Mutating a minibinder against a Natronolimnobius DUF7344 protein

The target is a DUF7344 domain-containing protein from Natronolimnobius, or possibly one domain of it: MNRTDTVHILASADRQIVLDELLVRNEELAVETLSEIVAARRHKLSPESVTETMVKQAQIRLVHEHLPTLADAGIINVSWSTQTITLCDGENTTRLLETAAELDNWPPADLQEPSRRKH

The starting design is a 71-residue minibinder: SNFFSDDDEDIYEEFEIIGEQFPKIEKGKSSSKKDRKKLKKKIKDLIKKIEGDDDFAMHVKIFKLMLELLD

Structure prediction before any mutation:
Amino acid sequence: MNRTDTVHILASADRQIVLDELLVRNEELAVETLSEIVAARRHKLSPESVTETMVKQAQIRLVHEHLPTLADAGIINVSWSTQTITLCDGENTTRLLETAAELDNWPPADLQEPSRRKH
Amino acid sequence: SNFFSDDDEDIYEEFEIIGEQFPKIEKGKSSSKKDRKKLKKKIKDLIKKIEGDDDFAMHVKIFKLMLELLD
């Protein structure tokens, strides 16, 4: 995976949130669960305050654009039959995350979940 | 910001627009000198909007790398 592909993948708030959640949870996640997380973190709301419209819009962006982009790059595996996602444990994922960490503290402060904002 | 999540939503939409255009122009066969210049201007304008806010420091670095790759 070259620098152009890395910069492309990182140039999205939604994709960075997805990557962070998959890393932190280190488990298979449902598309619906990711949609709720993306909506909450992007709008800077608690999960209880996120509206159905925000979740639906996040889901549209994920399904239509972000999940295919990440899957094509070999960063995630998507099961459309079960609507679940896992992080690929491979060279492309390792390279992507090393590049992100070399740039700055990752994930970006504006996108961090409040409970995980500080160590 | 004056309009909390609304202001940030405009910024995040601009990230998406630039992020979609970048691979097409950087790797595209038909990218013109004008299209490349327009994209570079969009990225520079975005950096100016957000570089004053330390919360966006990572994004600033990503878009600065994008400018380098468009040179």

The site centres on the target's N-terminal stretch, from Arg3 to Gln16, flanked by Arg42, Lys44, Glu65 and the segment from Ala100 to Leu111. The binder meets it with its first and third helices and nearby loops. All structures and outcomes here are computed, and none has been checked by experiment. Each candidate is made from the template, meaning the best design so far, and compared with it.

The first candidate carries I11V, shortening a residue in the binder's first helix that has no steady contact with the target. Predicted affinity is lower. Val11 makes no contact either, so the interface offers no explanation, though valine's weaker preference for helices may matter.

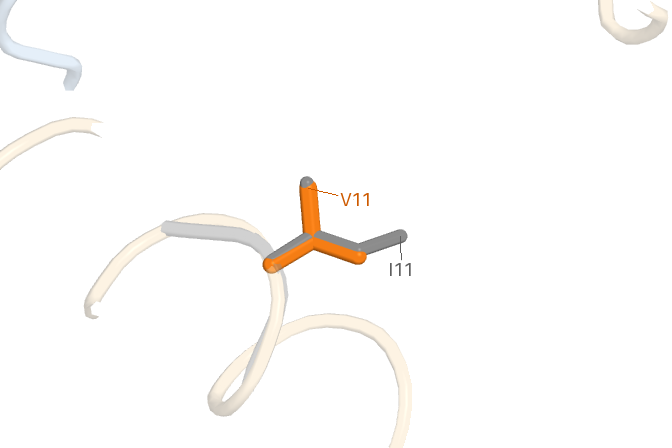
I11V, with no target residue near enough to draw; close-ups show the old side chain gray, the new one orange and target residues blue. In every panel, a dashed line is a polar contact in that particular model; the text counts only contacts that most of the models share.

S5N changes a binder loop serine that just grazes the target's His43. Computed binding goes down. Asn5 finds no lasting partner, and although binder Glu20 gains a hydrogen bond to target His8, some packing is lost, including binder Phe22 on His8 and Ile62 on target Ala11. The effect looks indirect.

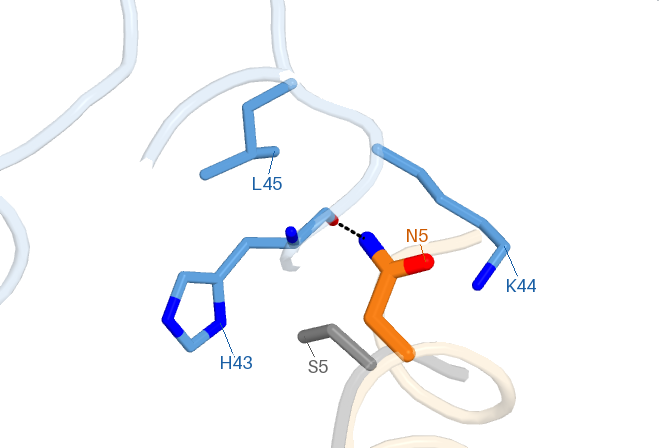
S5N beside target His43, Lys44 and Leu45.

E68W puts a tryptophan in the third helix, replacing a glutamate with no steady target contact. Predicted affinity is far lower. Trp68 only brushes target Arg3. Despite some gains elsewhere, binder Tyr12 loses its hold on target Asp110 and binder Glu9 stops packing on target Arg42, suggesting that the bulky ring shifts how the binder sits.

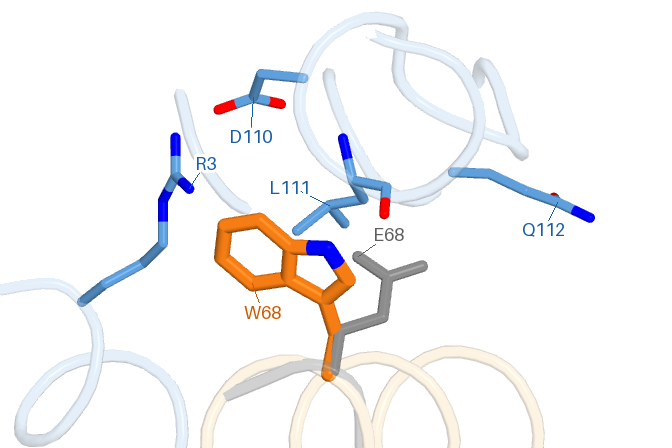
E68W with target Arg3, Asp110, Leu111 and Gln112, the old binder laid onto the new pose.

Binder Glu20 lies against the target's Glu65, an apparently awkward pairing of like charges, and E20L swaps it for a hydrophobic residue. Computed binding drops sharply, and the complex can no longer be modelled with confidence. That leaves no contacts to interpret, but leucine may be a poor match for this polar patch.

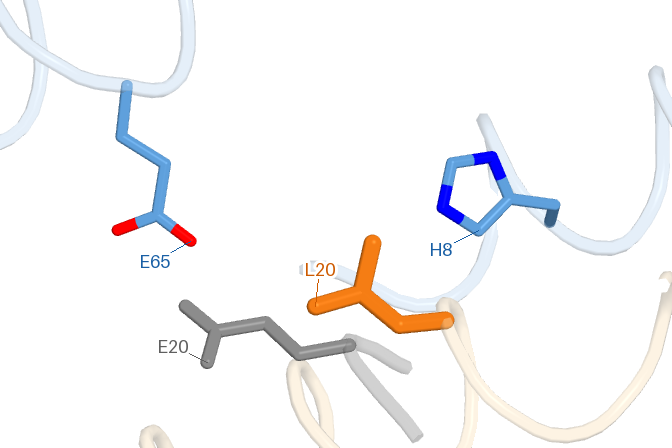
E20L near target His8 and Glu65.

I62V trims a methyl group from a third-helix residue that packs on target Leu10 and Ala11. Predicted affinity is higher, and this candidate becomes the template. Val62 keeps the same partners, so the contacts alone do not explain the gain; perhaps the smaller side chain fits more easily against the target helix.

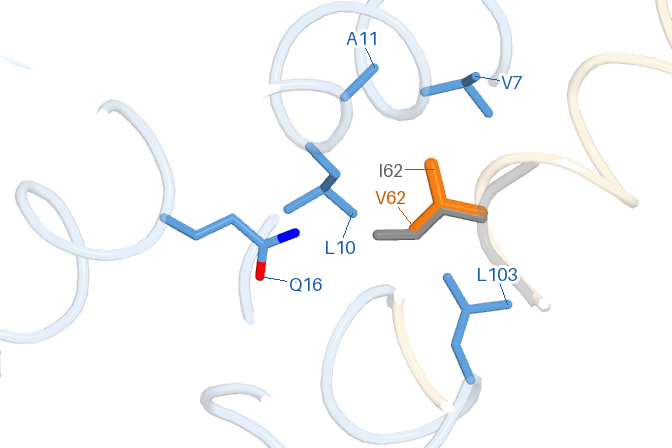
I62V among target Val7, Leu10, Ala11, Gln16 and Leu103.

A turn further along, binder Leu65 rests on target Val7, and the next candidate carries L65M. Computed binding goes down steeply, with no reliable placement of the binder. Methionine is also hydrophobic, but it is unbranched and more flexible, and may anchor this spot less well in this setting.

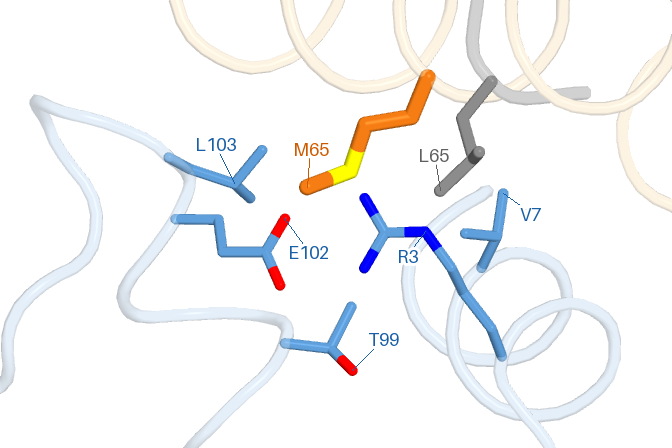
L65M with target Arg3, Val7, Thr99, Glu102 and Leu103.

F4Y and P23Y come together. Binder Phe4 is in a loop with no steady target contact, while Pro23, in the first helix, packs on target His8. Computed binding goes up, and both mutations join Val62 in the template. Tyr4 stays clear of the target, and Tyr23 packs on His8. Binder Glu20 now packs on and hydrogen-bonds to His8 and forms a salt bridge with target Arg15, although Phe22 leaves His8 and Val62 leaves Ala11. Replacing proline could relax the helix while offering the histidine an aromatic partner, but neither mutation is tested alone.

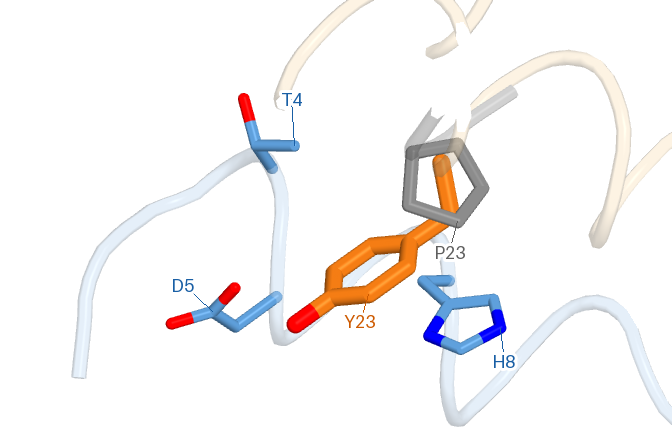
P23Y beside target Thr4, Asp5 and His8.

The next pair is E20K and F22L. Binder Glu20 engages target His8 and Arg15 while sitting near Glu65, and binder Phe22 covers target Thr4 and Val7. Predicted affinity is much lower. Lys20 does form a salt bridge with Glu65, but the links to His8 and Arg15 are gone, and Leu22 hardly reaches Thr4 and Val7. Binder Tyr12 also loses its hydrogen bond to target Asp110. The charge reversal, the missing ring or both could be responsible.

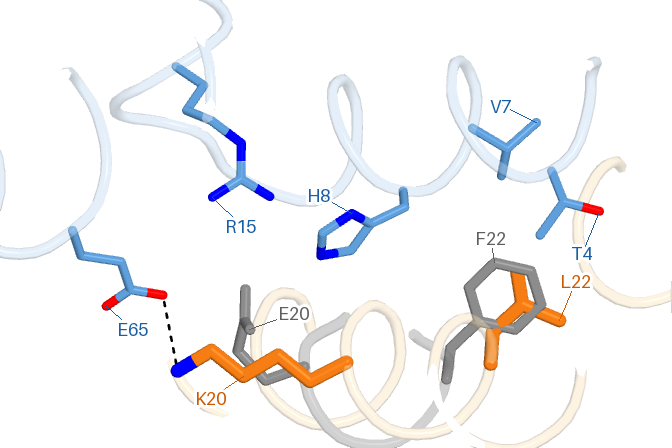
E20K and F22L with target Thr4, Val7, His8, Arg15 and Glu65.

N2G alters a binder loop residue with no steady contact, and alongside it M58N replaces a third-helix methionine packed among target Gln16, Ala100, Asp104, Trp106 and Pro108. Computed binding is about the same, so the template stays. Gly2 contacts nothing, while Asn58 hydrogen-bonds to Gln16 and packs on target Asn105 and Pro108. The pocket has a polar rim, where a hydrogen bond may make up for lost hydrophobic packing.

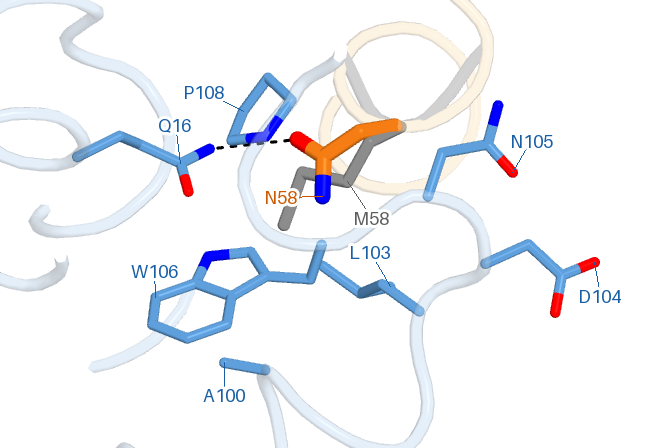
M58N among target Gln16, Ala100, Leu103, Asp104, Asn105, Trp106 and Pro108.

L65M returns, now on the template with both new tyrosines, where binder Leu65 still touches target Val7. Predicted affinity is lower. Met65 keeps the Val7 contact, but binder Met58 moves off target Ala100 and Asp104 and onto Leu103. This hints that the two binder positions influence each other's packing.

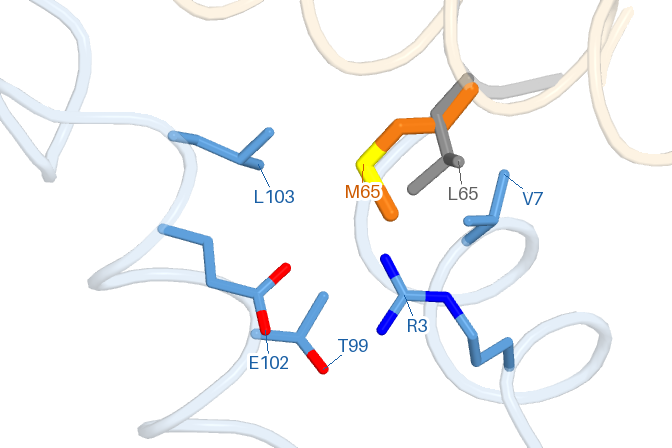
L65M near target Arg3, Val7, Thr99, Glu102 and Leu103.

E26R reverses the charge of a first-helix residue lying on target Thr4. Predicted affinity is essentially unchanged. Arg26 keeps the packing and adds a hydrogen bond to Thr4, a neutral partner that can presumably accommodate either long polar side chain.

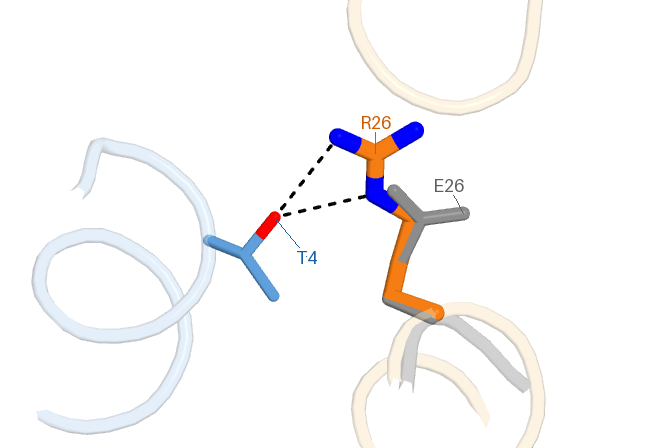
E26R beside target Thr4.

I17R introduces a charge in the first helix, at an isoleucine with no steady target contact. Computed binding goes down. Arg17 does not engage the target either, and while some new packing appears elsewhere, binder Tyr12 loses its hydrogen bond to target Asp110 and Glu20 its salt bridge to target Arg15. The isoleucine may help position the helix.

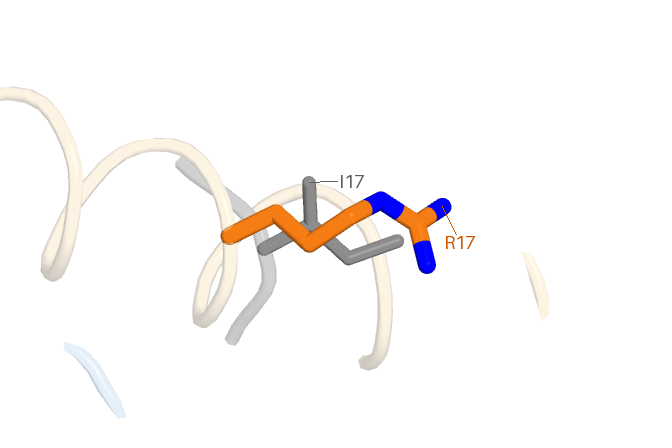
I17R, with no target residue close enough to be drawn.

S5T revisits the binder's loop serine, which in this template has no lasting contact. Computed binding holds level. Thr5 also stays off the target. Threonine keeps serine's hydroxyl, which may suit the loop better than asparagine's amide, though that mutation was made on an earlier template.

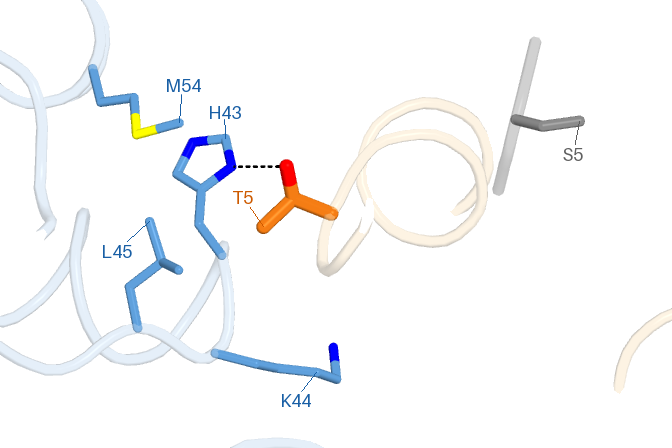
S5T with target His43, Lys44, Leu45 and Met54, the old binder laid onto the new pose.

E20D shortens the binder acid that bonds to target His8 and Arg15. There is no clear change in predicted affinity. Asp20 keeps the hydrogen bond to His8 and remains near target Glu65, but gives up the salt bridge and the packing on His8. The Arg15 bridge therefore seems dispensable, and an acid able to reach the histidine appears sufficient.

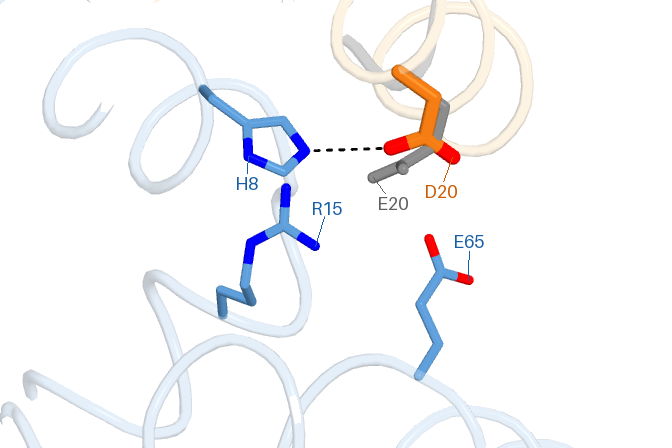
E20D with target His8, Arg15 and Glu65.

K27G removes the binder side chain that forms a salt bridge with target Asp5. Computed binding stays about where it was. Gly27 makes no steady contact, so the bridge probably contributes little, as is common for charge pairs exposed to water.

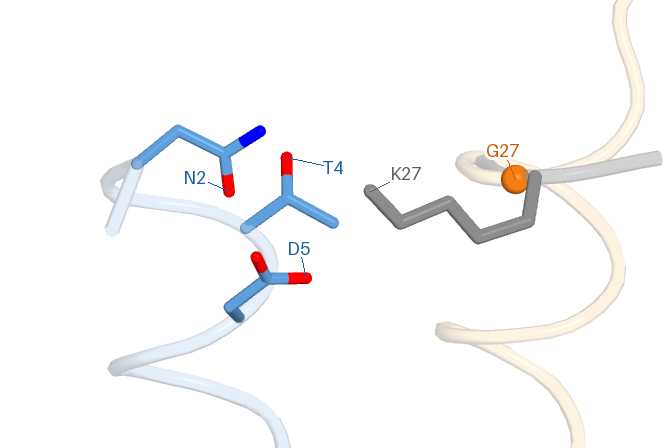
K27G near target Asn2, Thr4 and Asp5.

R36F, at a second-helix arginine with no steady target contact, is combined with L65M at the leucine on target Val7. Predicted affinity is lower. Phe36 stays off the target, while Met65 reaches Val7, Glu102 and Leu103. Among the shifts elsewhere, binder Tyr12 loses its hydrogen bond to target Lys44 and its packing on Leu111. Since L65M alone already lowers computed binding, R36F need not be the cause.

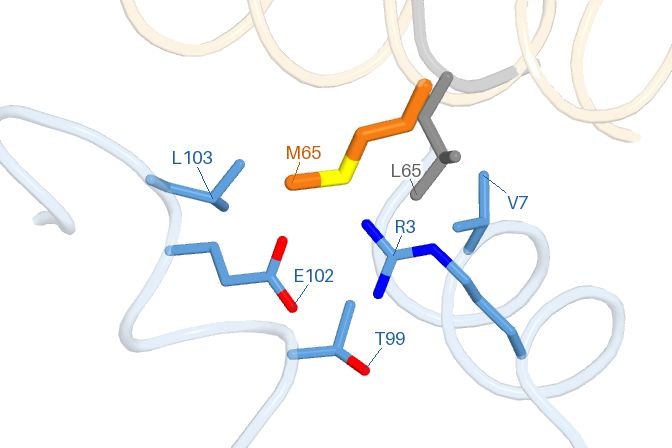
L65M among target Arg3, Val7, Thr99, Glu102 and Leu103.

Another candidate pairs M58N with L65M, changing both the binder methionine in the pocket by target Trp106 and the leucine on target Val7. Computed binding roughly matches that of the template, which is retained. Asn58 packs on target Leu103 and Asn105 and hydrogen-bonds to the Asn105 backbone, and Met65 touches Val7, Glu102 and Leu103. Binder Asp55 gains a salt bridge to target Lys44 and His59 a hydrogen bond to the target's Ala11 backbone, while Tyr12 loses its hydrogen bonds. Asn58 thus appears to offset the cost of Met65, perhaps by letting the third helix settle differently.

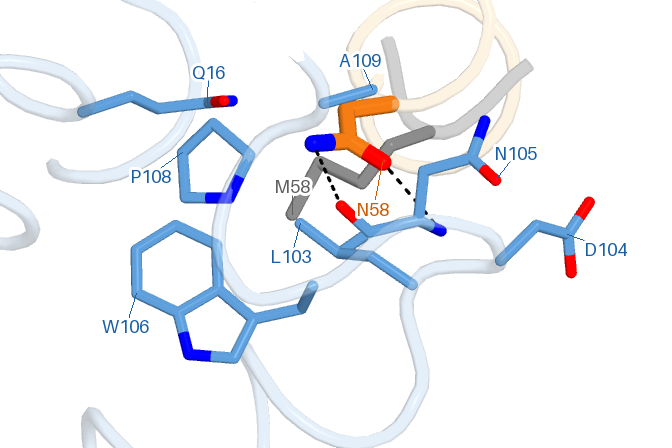
M58N with target Gln16, Leu103, Asp104, Asn105, Trp106, Pro108 and Ala109.

The best design overall carries F4Y, P23Y and I62V, with a confidently modelled interface and higher predicted affinity than the start: SNFYSDDDEDIYEEFEIIGEQFYKIEKGKSSSKKDRKKLKKKIKDLIKKIEGDDDFAMHVKVFKLMLELLD

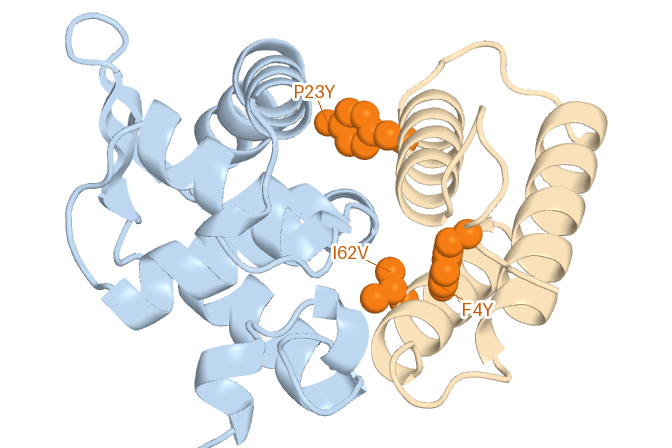
The final complex, with the target pale blue, the binder pale orange and side chains that differ from the start as orange spheres.

The predictions favor a binder that covers the target's Val7, Leu10 and Ala11 with hydrophobic side chains, here Phe22, Val62, Phe63, Leu65, Met66 and Leu69. Valine is preferred to isoleucine at 62, and leucine is the safer choice at 65, where methionine breaks even only alongside Asn58. At target His8, they favor an acid at binder position 20, either glutamate or aspartate, despite the nearby target Glu65. Tyr23 also lies on His8, though its predicted benefit is seen only together with Tyr4.

On the other flank, binder Tyr12 links target Lys44 and Asp110, while Asp55, His59 and Lys61 hold the segment from target Leu103 to Leu111. These binder residues are never mutated, so their importance is inferred from the models. Position 58 accepts methionine or asparagine in the combinations tried, and the charges at 26 and 27 appear to matter little. The changes to avoid are leucine at 20, Lys20 combined with Leu22, and tryptophan at 68. Positions with little or no target contact also need care, since Asn5, Val11 and Arg17 each lower predicted affinity.